# Substitutions in a nanobody directed at a YgjP-like metallopeptidase

A tryptophan in a loop, next to an arginine and a lysine, marks one side of the site studied on a bacterial YgjP-like metallopeptidase domain-containing protein. Much of the remaining site is helical. All structures and changes in binding described here were predicted by computer rather than measured.

Target sequence: MSNKEFKDRVLSWAKIINVNPKEIQIRKMKRKWASCSSNGRLSFNEELLCQSLEFIDYVIVHELLHLRYPTHNKMFKLMLDIYLKEAEKIK

Starting nanobody sequence: DVQLVESGGGVVQPGGSLRLSCVASGYNVSNGPMGWYRQAPGKEREKVAHIFTPDKTSYADSAKGRFTISRDESKNTVYLQMNSLRPEDTAAYYCRAYDSDTRESYWGQGTLVTVSS

This is the structural model for those sequences.
Amino acid sequence: MSNKEFKDRVLSWAKIINVNPKEIQIRKMKRKWASCSSNGRLSFNEELLCQSLEFIDYVIVHELLHLRYPTHNKMFKLMLDIYLKEAEKIK
Amino acid sequence: DVQLVESGGGVVQPGGSLRLSCVASGYNVSNGPMGWYRQAPGKEREKVAHIFTPDKTSYADSAKGRFTISRDESKNTVYLQMNSLRPEDTAAYYCRAYDSDTRESYWGQGTLVTVSS
């Protein structure tokens, strides 16, 4: 998956979830697959682009949900489940 | 501290079955994706199976139809059921956790699977 295709996929998910990331970056990261800054910058490990589509979508939706739910409470987990099932429909 | 301990490996004949277990401590196995990887002698470590929240799964082509990943939150354990084993499945098998809170990965120490007649 190219950087452009990946960023487009992040923006498509952002529209579905109804959140607005301030910035989307693809970078080399040593220990993490992704991070979300306090100002709404999402950073993704460039190695993620070589992973399965299922794992890519998991990481994307997970980071976008942090823009609305800062902790992994029951609501975060419920919404993650709902959107990952939606990903199966979009295939 | 997060610790993943694999077990259930061994020597088995072609066509046989094994169930691998990965018991976690210091980490809830439902708190992110879990996976099984393997490394055969002289090869790079490769994905075998992933399980995601809410238990969505993904398999390497070599594992489809023969292997099943599953998760039991009450035992804090992830399983890999391996059926119809072949000599090319011989490898060290490793459990991996992706921690959704920290976004870091953790690995187990591995369990050996040998498939030979």
């Amino acid at each position: 998956m190219s950087n452009k295709e990946f960023k487009d996929r992040v923006l498509s998910w952002a529209k579905i979830i109804n959140v607005n990331p301030k910035e989307i970056q693809i970078r080399k990261m040593k220990r993490k697959w992704a991070s979300c800054s306090s100002n709404g910058r999402l950073s993704f490990n460039e190695e993620l682009l070589c992973q399965s589509l299922e794992f890519i979508d998991y990481v994307i939706v997970h980071e976008l949900l942090h823009l609305r739910y800062p902790t992994h409470n029951k609501m975060f987990k419920l919404m993650l489940d709902i959107y990952l099932k939606e990903a199966e429909k979009i295939k | 501290d997060v610790q993943l301990v694999e077990s259930g490996g061994g020597v088995v004949q072609p066509g046989g079955s094994l169930r691998l277990s990965c018991v976690a401590s210091g980490y809830n196995v439902s708190n992110g994706p879990m996976g099984w990887y393997r490394q055969a002698p002289g090869k790079e470590r490769e994905k075998v199976a992933h399980i995601f929240t809410p238990d969505k799964t993904s398999y390497a082509d070599s594992a489809k139809g023969r292997f099943t990943i599953s998760r039991d939150e009450s035992k804090n354990t992830v399983y890999l059921q391996m059926n119809s084993l072949r000599p090319e499945d011989t490898a060290a098998y490793y459990c991996r956790a992706y921690d959704s809170d920290t976004r870091e990965s953790y690995w187990g120490q591995g369990t050996l699977v040998t498939v030979s007649s």

Residues are numbered sequentially along each chain, not by an antibody scheme. Each variant was made from, and compared with, the best design up to that point, called the working design.

## Glu104 to Ile

Changing Glu104 to Ile in CDR3 strengthened predicted binding. The glutamate had lain against target Arg31 and Lys32, forming a salt bridge with the arginine. Isoleucine gave up the bridge but touched both residues, suggesting that their long hydrocarbon stems suited a nonpolar partner. Binder Arg96 also gained a hydrogen bond to target Gln51. The substitution was carried forward.

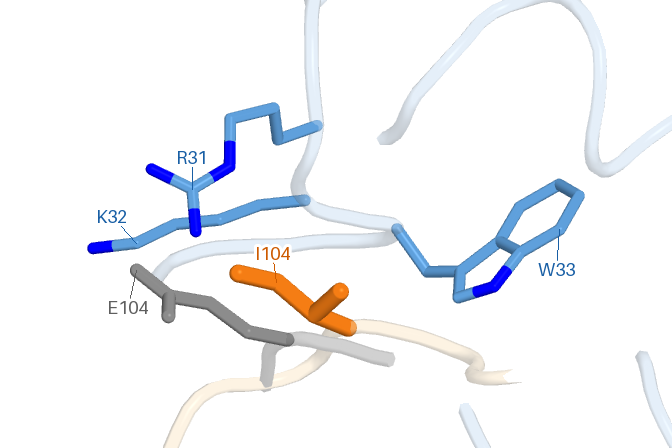
Glu104 to Ile, with the old side chain in gray, the new one in orange, and target Arg31, Lys32 and Trp33 in blue. The close-ups each come from a single predicted structure, whose polar contacts are dashed; the text goes by what most predictions agree on, which may be fewer bonds.

## Lys56 to Tyr

Predicted binding was stronger with Lys56 to Tyr in CDR2. Lysine had touched target Leu84 and formed a salt bridge with Glu88. Tyrosine rested against both, and its broad ring probably covered this helical surface better. Binder Thr53 gained a hydrogen bond to target Asp81, while binder Pro54 lost contact with that residue. Tyr56 joined the working design.

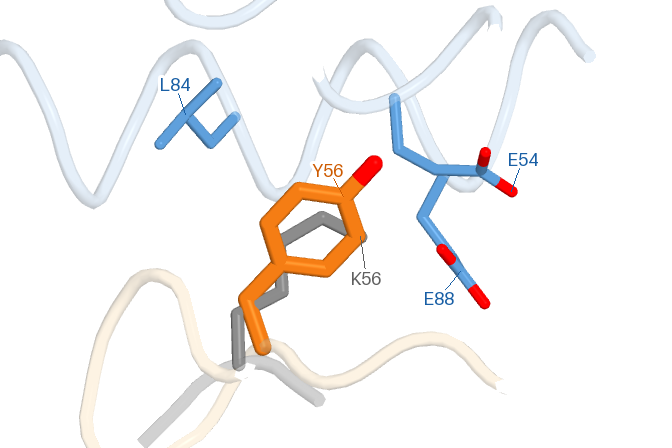
Lys56 to Tyr, shown with target Glu54, Leu84 and Glu88.

## Asp101 to Tyr

Asp101 to Tyr in CDR3 left predicted binding about the same. A hydrogen bond to target His72 gave way to packing against that histidine, and binder Ser100 lost its hydrogen bond to target Tyr58. The new contact may have offset these losses. Asp101 was retained.

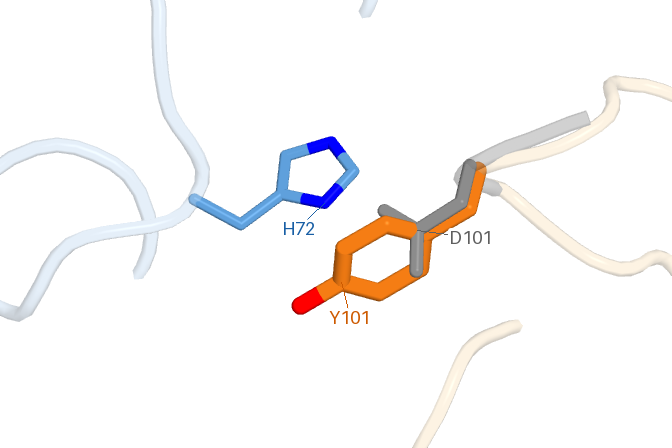
Asp101 to Tyr beside target His72.

## Arg103 to Glu

The CDR3 substitution Arg103 to Glu weakened predicted binding. Arginine had contacted target Lys32 and Ala34 and formed a salt bridge with Glu63. Glutamate kept the backbone hydrogen bond to target Trp33 and touched His62, but brought a negative charge close to Glu63. Trading attraction for repulsion was the likely cost, and Arg103 stayed.

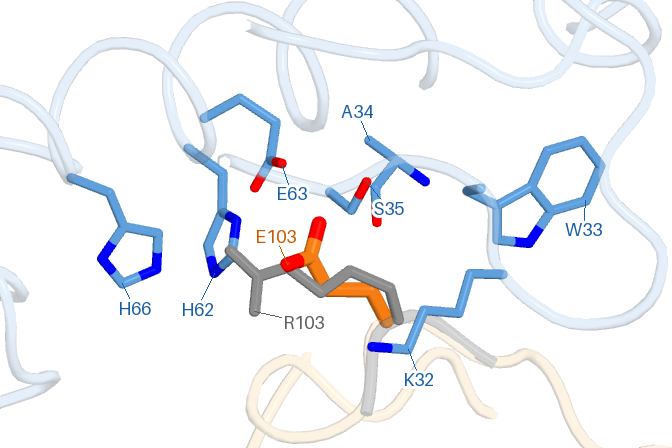
Arg103 to Glu among target residues including Trp33, His62 and Glu63.

## Asp55 to Thr

With Asp55 to Thr in CDR2, predicted binding became stronger. The aspartate had sat close to the like-charged Asp81 of the target. Neutral threonine hydrogen-bonded to both Asp81 and Lys85, and binder Thr53 settled against Asp81 as well. Relief of repulsion and the new bonds probably both helped. Thr55 was adopted.

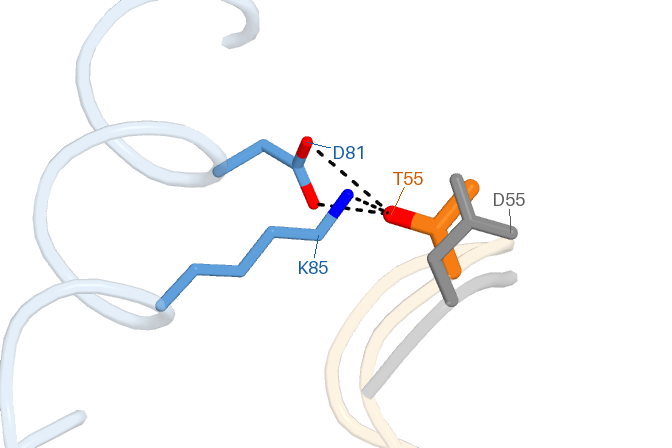
Asp55 to Thr, with target Asp81 and Lys85.

## Tyr56 to Met

Tyr56 to Met gave weaker predicted binding. In the working design, the tyrosine now leaned on target Leu84. Methionine reached both Leu84 and Glu88, and binder Ser58 gained a hydrogen bond to target Glu54, but binder Thr55 lost its bond to target Lys85. A flexible chain may have supported the loop less well than a rigid ring. Tyr56 was kept.

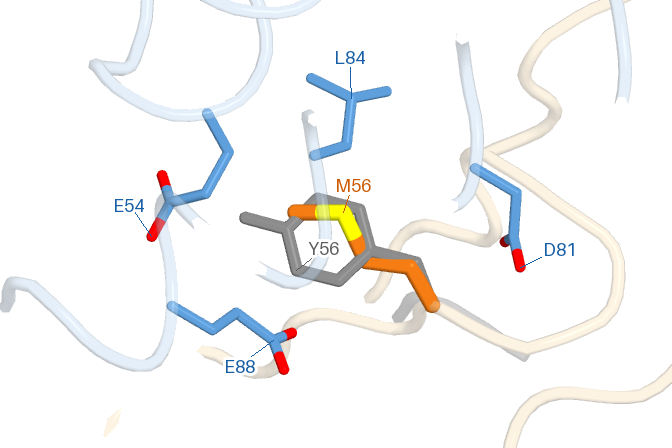
Tyr56 to Met near target Glu54, Asp81, Leu84 and Glu88.

## His50 to Leu

Predicted binding weakened when His50 in CDR2 was changed to Leu. Histidine had only grazed target Phe55, and leucine made similarly marginal contact with target Ser52. Elsewhere, binder Thr55 and Ser58 gained interactions, while binder Arg103 and Ser105 lost packing against target Lys32 and Trp33, respectively. The contacts at position 50 did not explain the result. His50 remained.

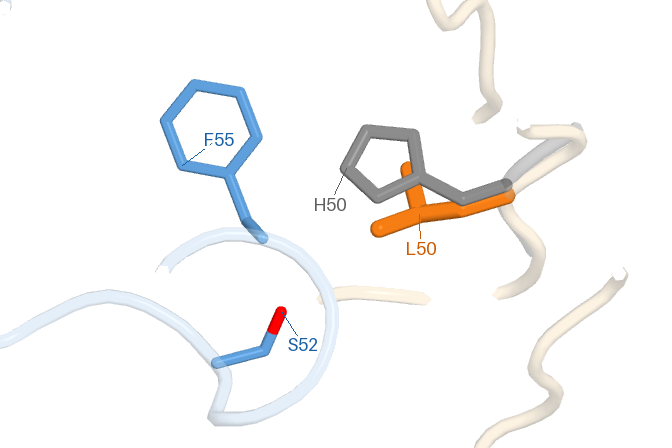
His50 to Leu, with target Ser52 and Phe55.

## Tyr98 to Arg

Replacing Tyr98 in CDR3 with Arg made predicted binding weaker. The tyrosine had nestled among target Trp33, Phe55, Tyr58 and Val59. Arginine kept only Phe55 from that group and hydrogen-bonded to target Gln51. The nanobody shifted, gaining contacts that included target Lys77 and Leu80 but losing the salt bridge between binder Lys47 and target Glu54. The largely aromatic cluster appeared to suit a ring better than a charged chain, and Tyr98 was retained.

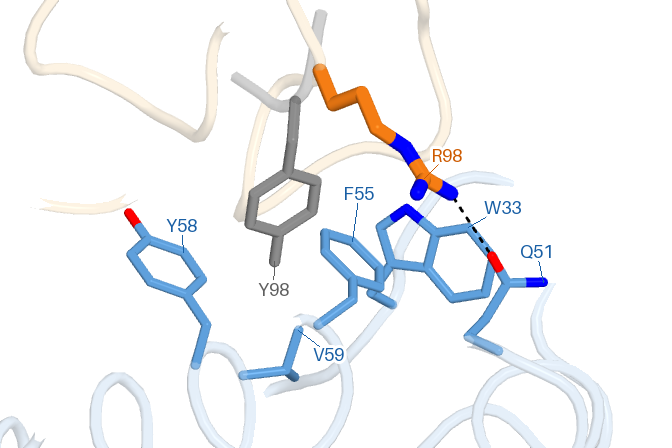
Tyr98 to Arg amid target Trp33, Gln51, Phe55, Tyr58 and Val59.

## Ser58 to Asn

Ser58 to Asn in CDR2 had no clear effect on predicted binding. Both small polar side chains lay against target Glu54, and no other contact changed. The working design kept serine.

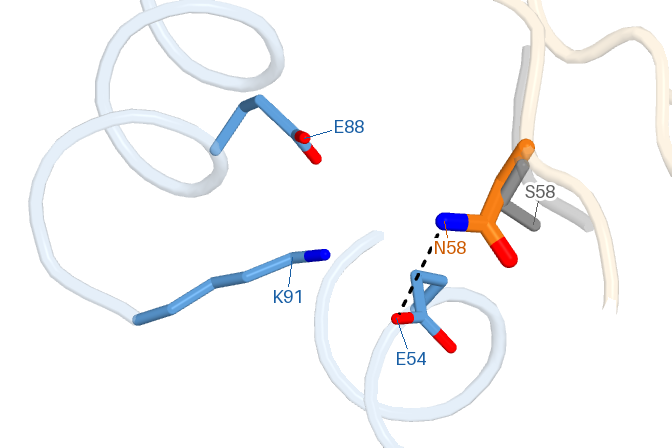
Ser58 to Asn, shown with target Glu54, Glu88 and Lys91.

## His50 to Tyr

Predicted binding was essentially unchanged by His50 to Tyr. Like histidine, tyrosine only brushed target Phe55. Binder Tyr56 gained contact with target Lys85 and binder Ser58 hydrogen-bonded to target Glu54, without net benefit. Given the leucine result, a flat ring may have mattered here for the nanobody's own shape. His50 was left in place.

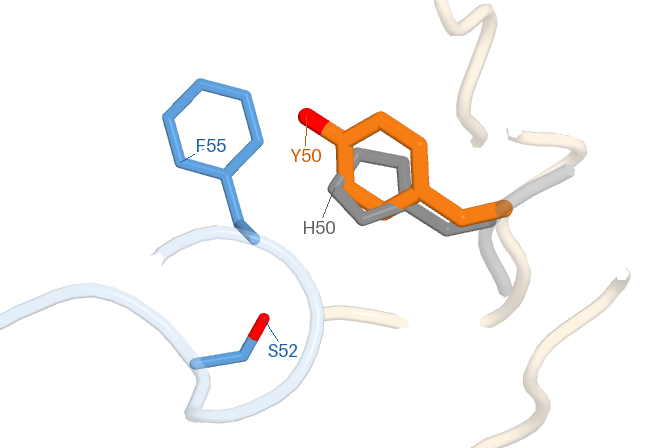
His50 to Tyr near target Ser52 and Phe55.

## Tyr56 to Arg

Tyr56 to Arg produced much weaker predicted binding. Arginine preserved the tyrosine's contact with target Leu84, hydrogen-bonded to that residue's backbone and reached Lys85. However, the bond between binder Thr55 and target Lys85 disappeared. As with lysine and methionine, a flexible chain seemed inferior to a ring, and a positive charge beside Lys85 may have added to the penalty. The variant was set aside.

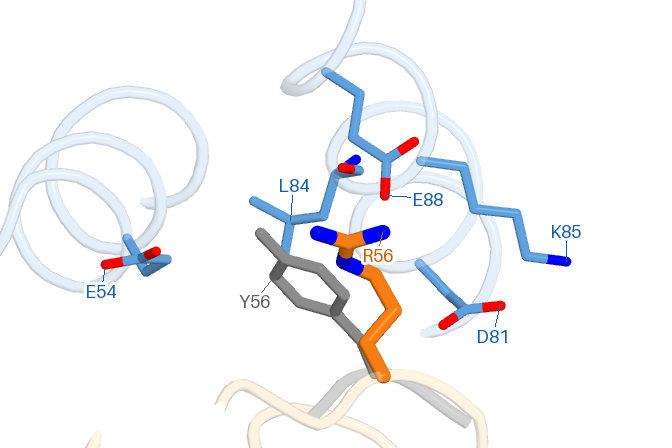
Tyr56 to Arg, with target residues including Leu84, Lys85 and Glu88.

## Thr102 to Phe

Predicted binding was far weaker after Thr102 in CDR3 became Phe. Threonine had scarcely reached target Lys32, whereas phenylalanine pressed against Arg31 and Lys32. The nanobody moved, picking up contacts with target Lys77 and Leu80 but losing polar links to target Gln51, Glu54 and Lys85. The bulky ring may have been accommodated only by displacing the rest of the interface. Thr102 stayed.

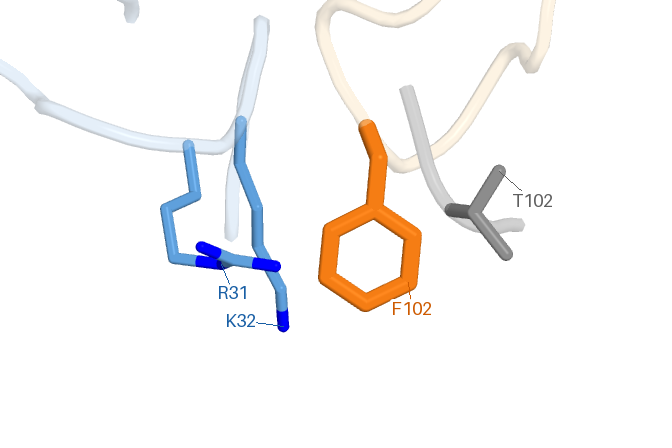
Thr102 to Phe beside target Arg31 and Lys32, with the old binder superimposed on the new pose.

## Arg96 to Gln

Arg96 to Gln in CDR3 resulted in weaker predicted binding. Arginine had hydrogen-bonded to target Gln51 and lain against Phe55, while glutamine made no consistent contact, probably because it was too short. Binder Thr55 also lost its bond to target Lys85, and binder Ser105 its packing against target Trp33. Arg96 was retained.

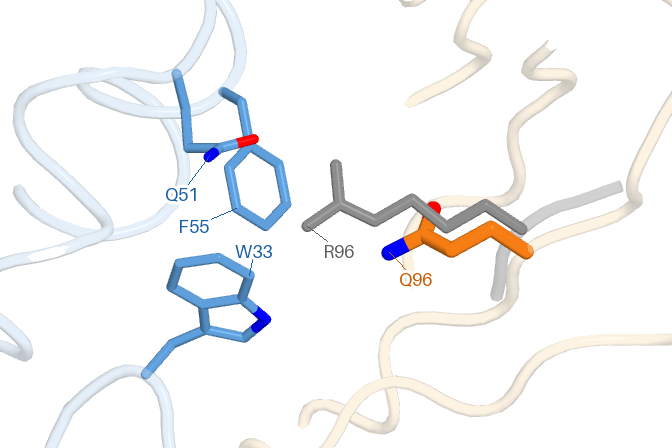
Arg96 to Gln, with target Trp33, Gln51 and Phe55.

## Phe52 to Trp

Changing Phe52 to Trp in CDR2 made predicted binding stronger. Both rings contacted target Glu54, Phe55 and Tyr58, so the larger indole probably covered the same patch more fully. Binder Tyr56 gained contact with target Lys85, and binder Ser58 traded packing against target Glu54 for a hydrogen bond. These gains came with the loss of links from binder Arg96 to target Gln51 and from binder Tyr98 to target Val59. Trp52 entered the working design.

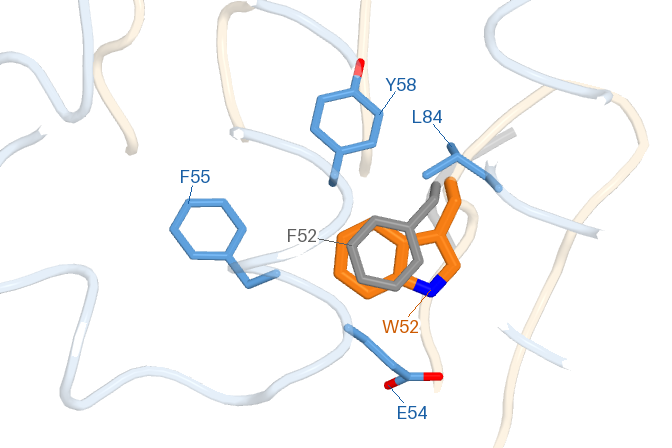
Phe52 to Trp, shown with target Glu54, Phe55, Tyr58 and Leu84.

## Trp52 to Val

Trp52 to Val sharply weakened predicted binding. Valine still touched target Glu54 and Tyr58 but no longer reached Phe55. Binder His50 and Tyr56 gained contacts with target Glu54, while contacts with target Lys85 and Ala34 were lost. The order of tryptophan, then phenylalanine, then valine suggested that this patch rewarded a large aromatic surface. Trp52 was kept.

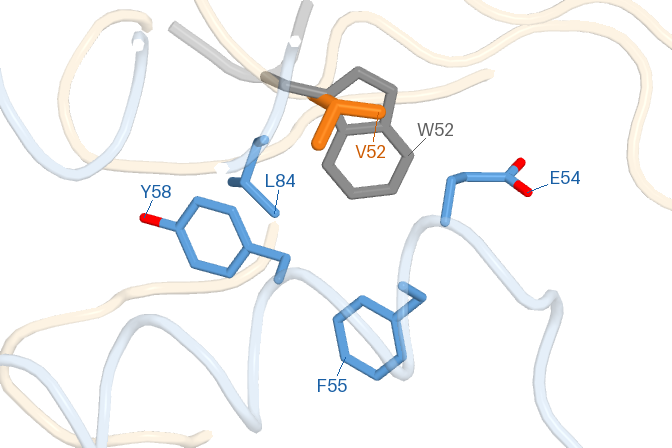
Trp52 to Val beside target Glu54, Phe55, Tyr58 and Leu84.

## Thr53 to Asn

Predicted binding was weaker with Thr53 to Asn in CDR2. Asparagine preserved threonine's packing and hydrogen bond with target Asp81, and added contact with target Leu80 and a bond to the backbone of Lys77. These contacts did not account for the decline, though the branched threonine may have held the loop in a better shape. Thr53 remained.

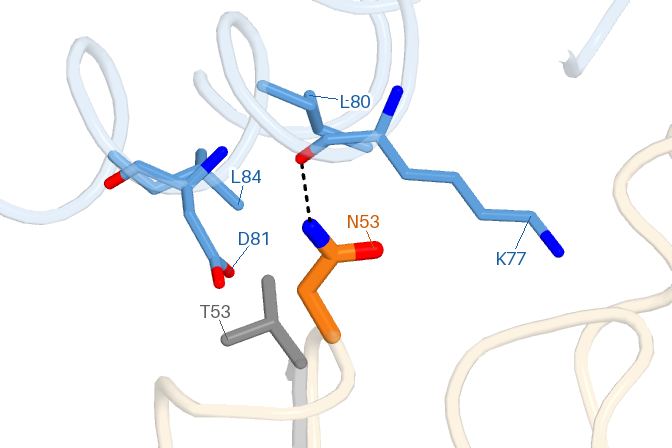
Thr53 to Asn among target Lys77, Leu80, Asp81 and Leu84.

## Tyr56 to Phe

Tyr56 to Phe made little difference to predicted binding. Either ring lay across target Leu84, Lys85 and Glu88, implying that the ring, rather than the hydroxyl, supplied the benefit at this position. The working design kept Tyr56.

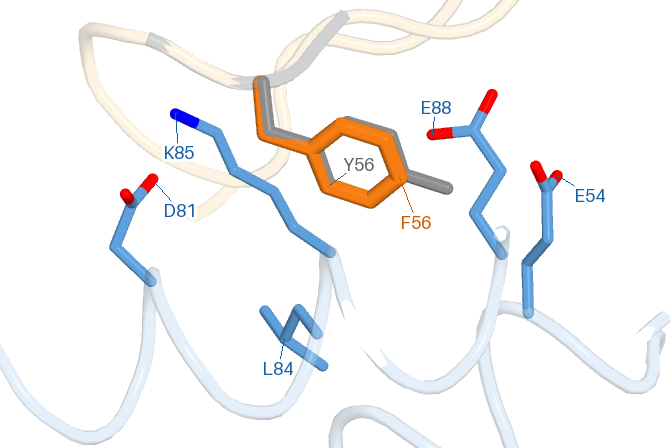
Tyr56 to Phe, with target residues including Leu84, Lys85 and Glu88.

## The final design

The best design overall combined Glu104 to Ile, Lys56 to Tyr, Asp55 to Thr and Phe52 to Trp. Its predicted binding was far stronger than that of the starting nanobody, and its interface was modelled with confidence.

Final nanobody sequence: DVQLVESGGGVVQPGGSLRLSCVASGYNVSNGPMGWYRQAPGKEREKVAHIWTPTYTSYADSAKGRFTISRDESKNTVYLQMNSLRPEDTAAYYCRAYDSDTRISYWGQGTLVTVSS

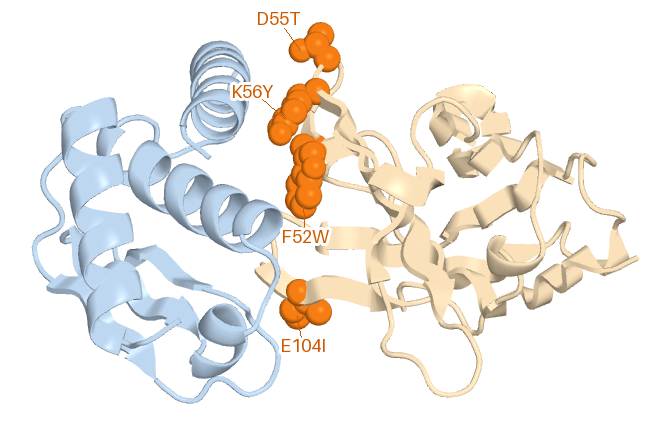
The whole final complex, with the target in pale blue, the binder in pale orange, and side chains that differ from the start as orange spheres.

## What the target wants from a binder

The predictions favored aromatic side chains at the heart of the interface. Binder Trp52 and Tyr98 shared target Phe55 and Tyr58, with Tyr98 also reaching Trp33, while tyrosine or phenylalanine at binder position 56 covered the target helix around Leu84.

Around these rings, the preferred chemistry depended on the partner. Neutral, hydrogen-bonding threonines at binder positions 53 and 55 suited target Asp81. Arginine was favored at position 103, opposite target Glu63, and at position 96, where it reached target Phe55. At position 104, nonpolar isoleucine against target Arg31 and Lys32 did better than a salt-bridging glutamate. Binder positions 58 and 101 tolerated the alternatives tried, and position 50 accepted tyrosine but fared worse with leucine.

The predictions argued against acidic residues near target Glu63 or Asp81, small or flexible replacements for the interface rings, and a bulky ring at binder position 102. Added contacts alone were a poor guide, since several variants gained them while predicted binding weakened.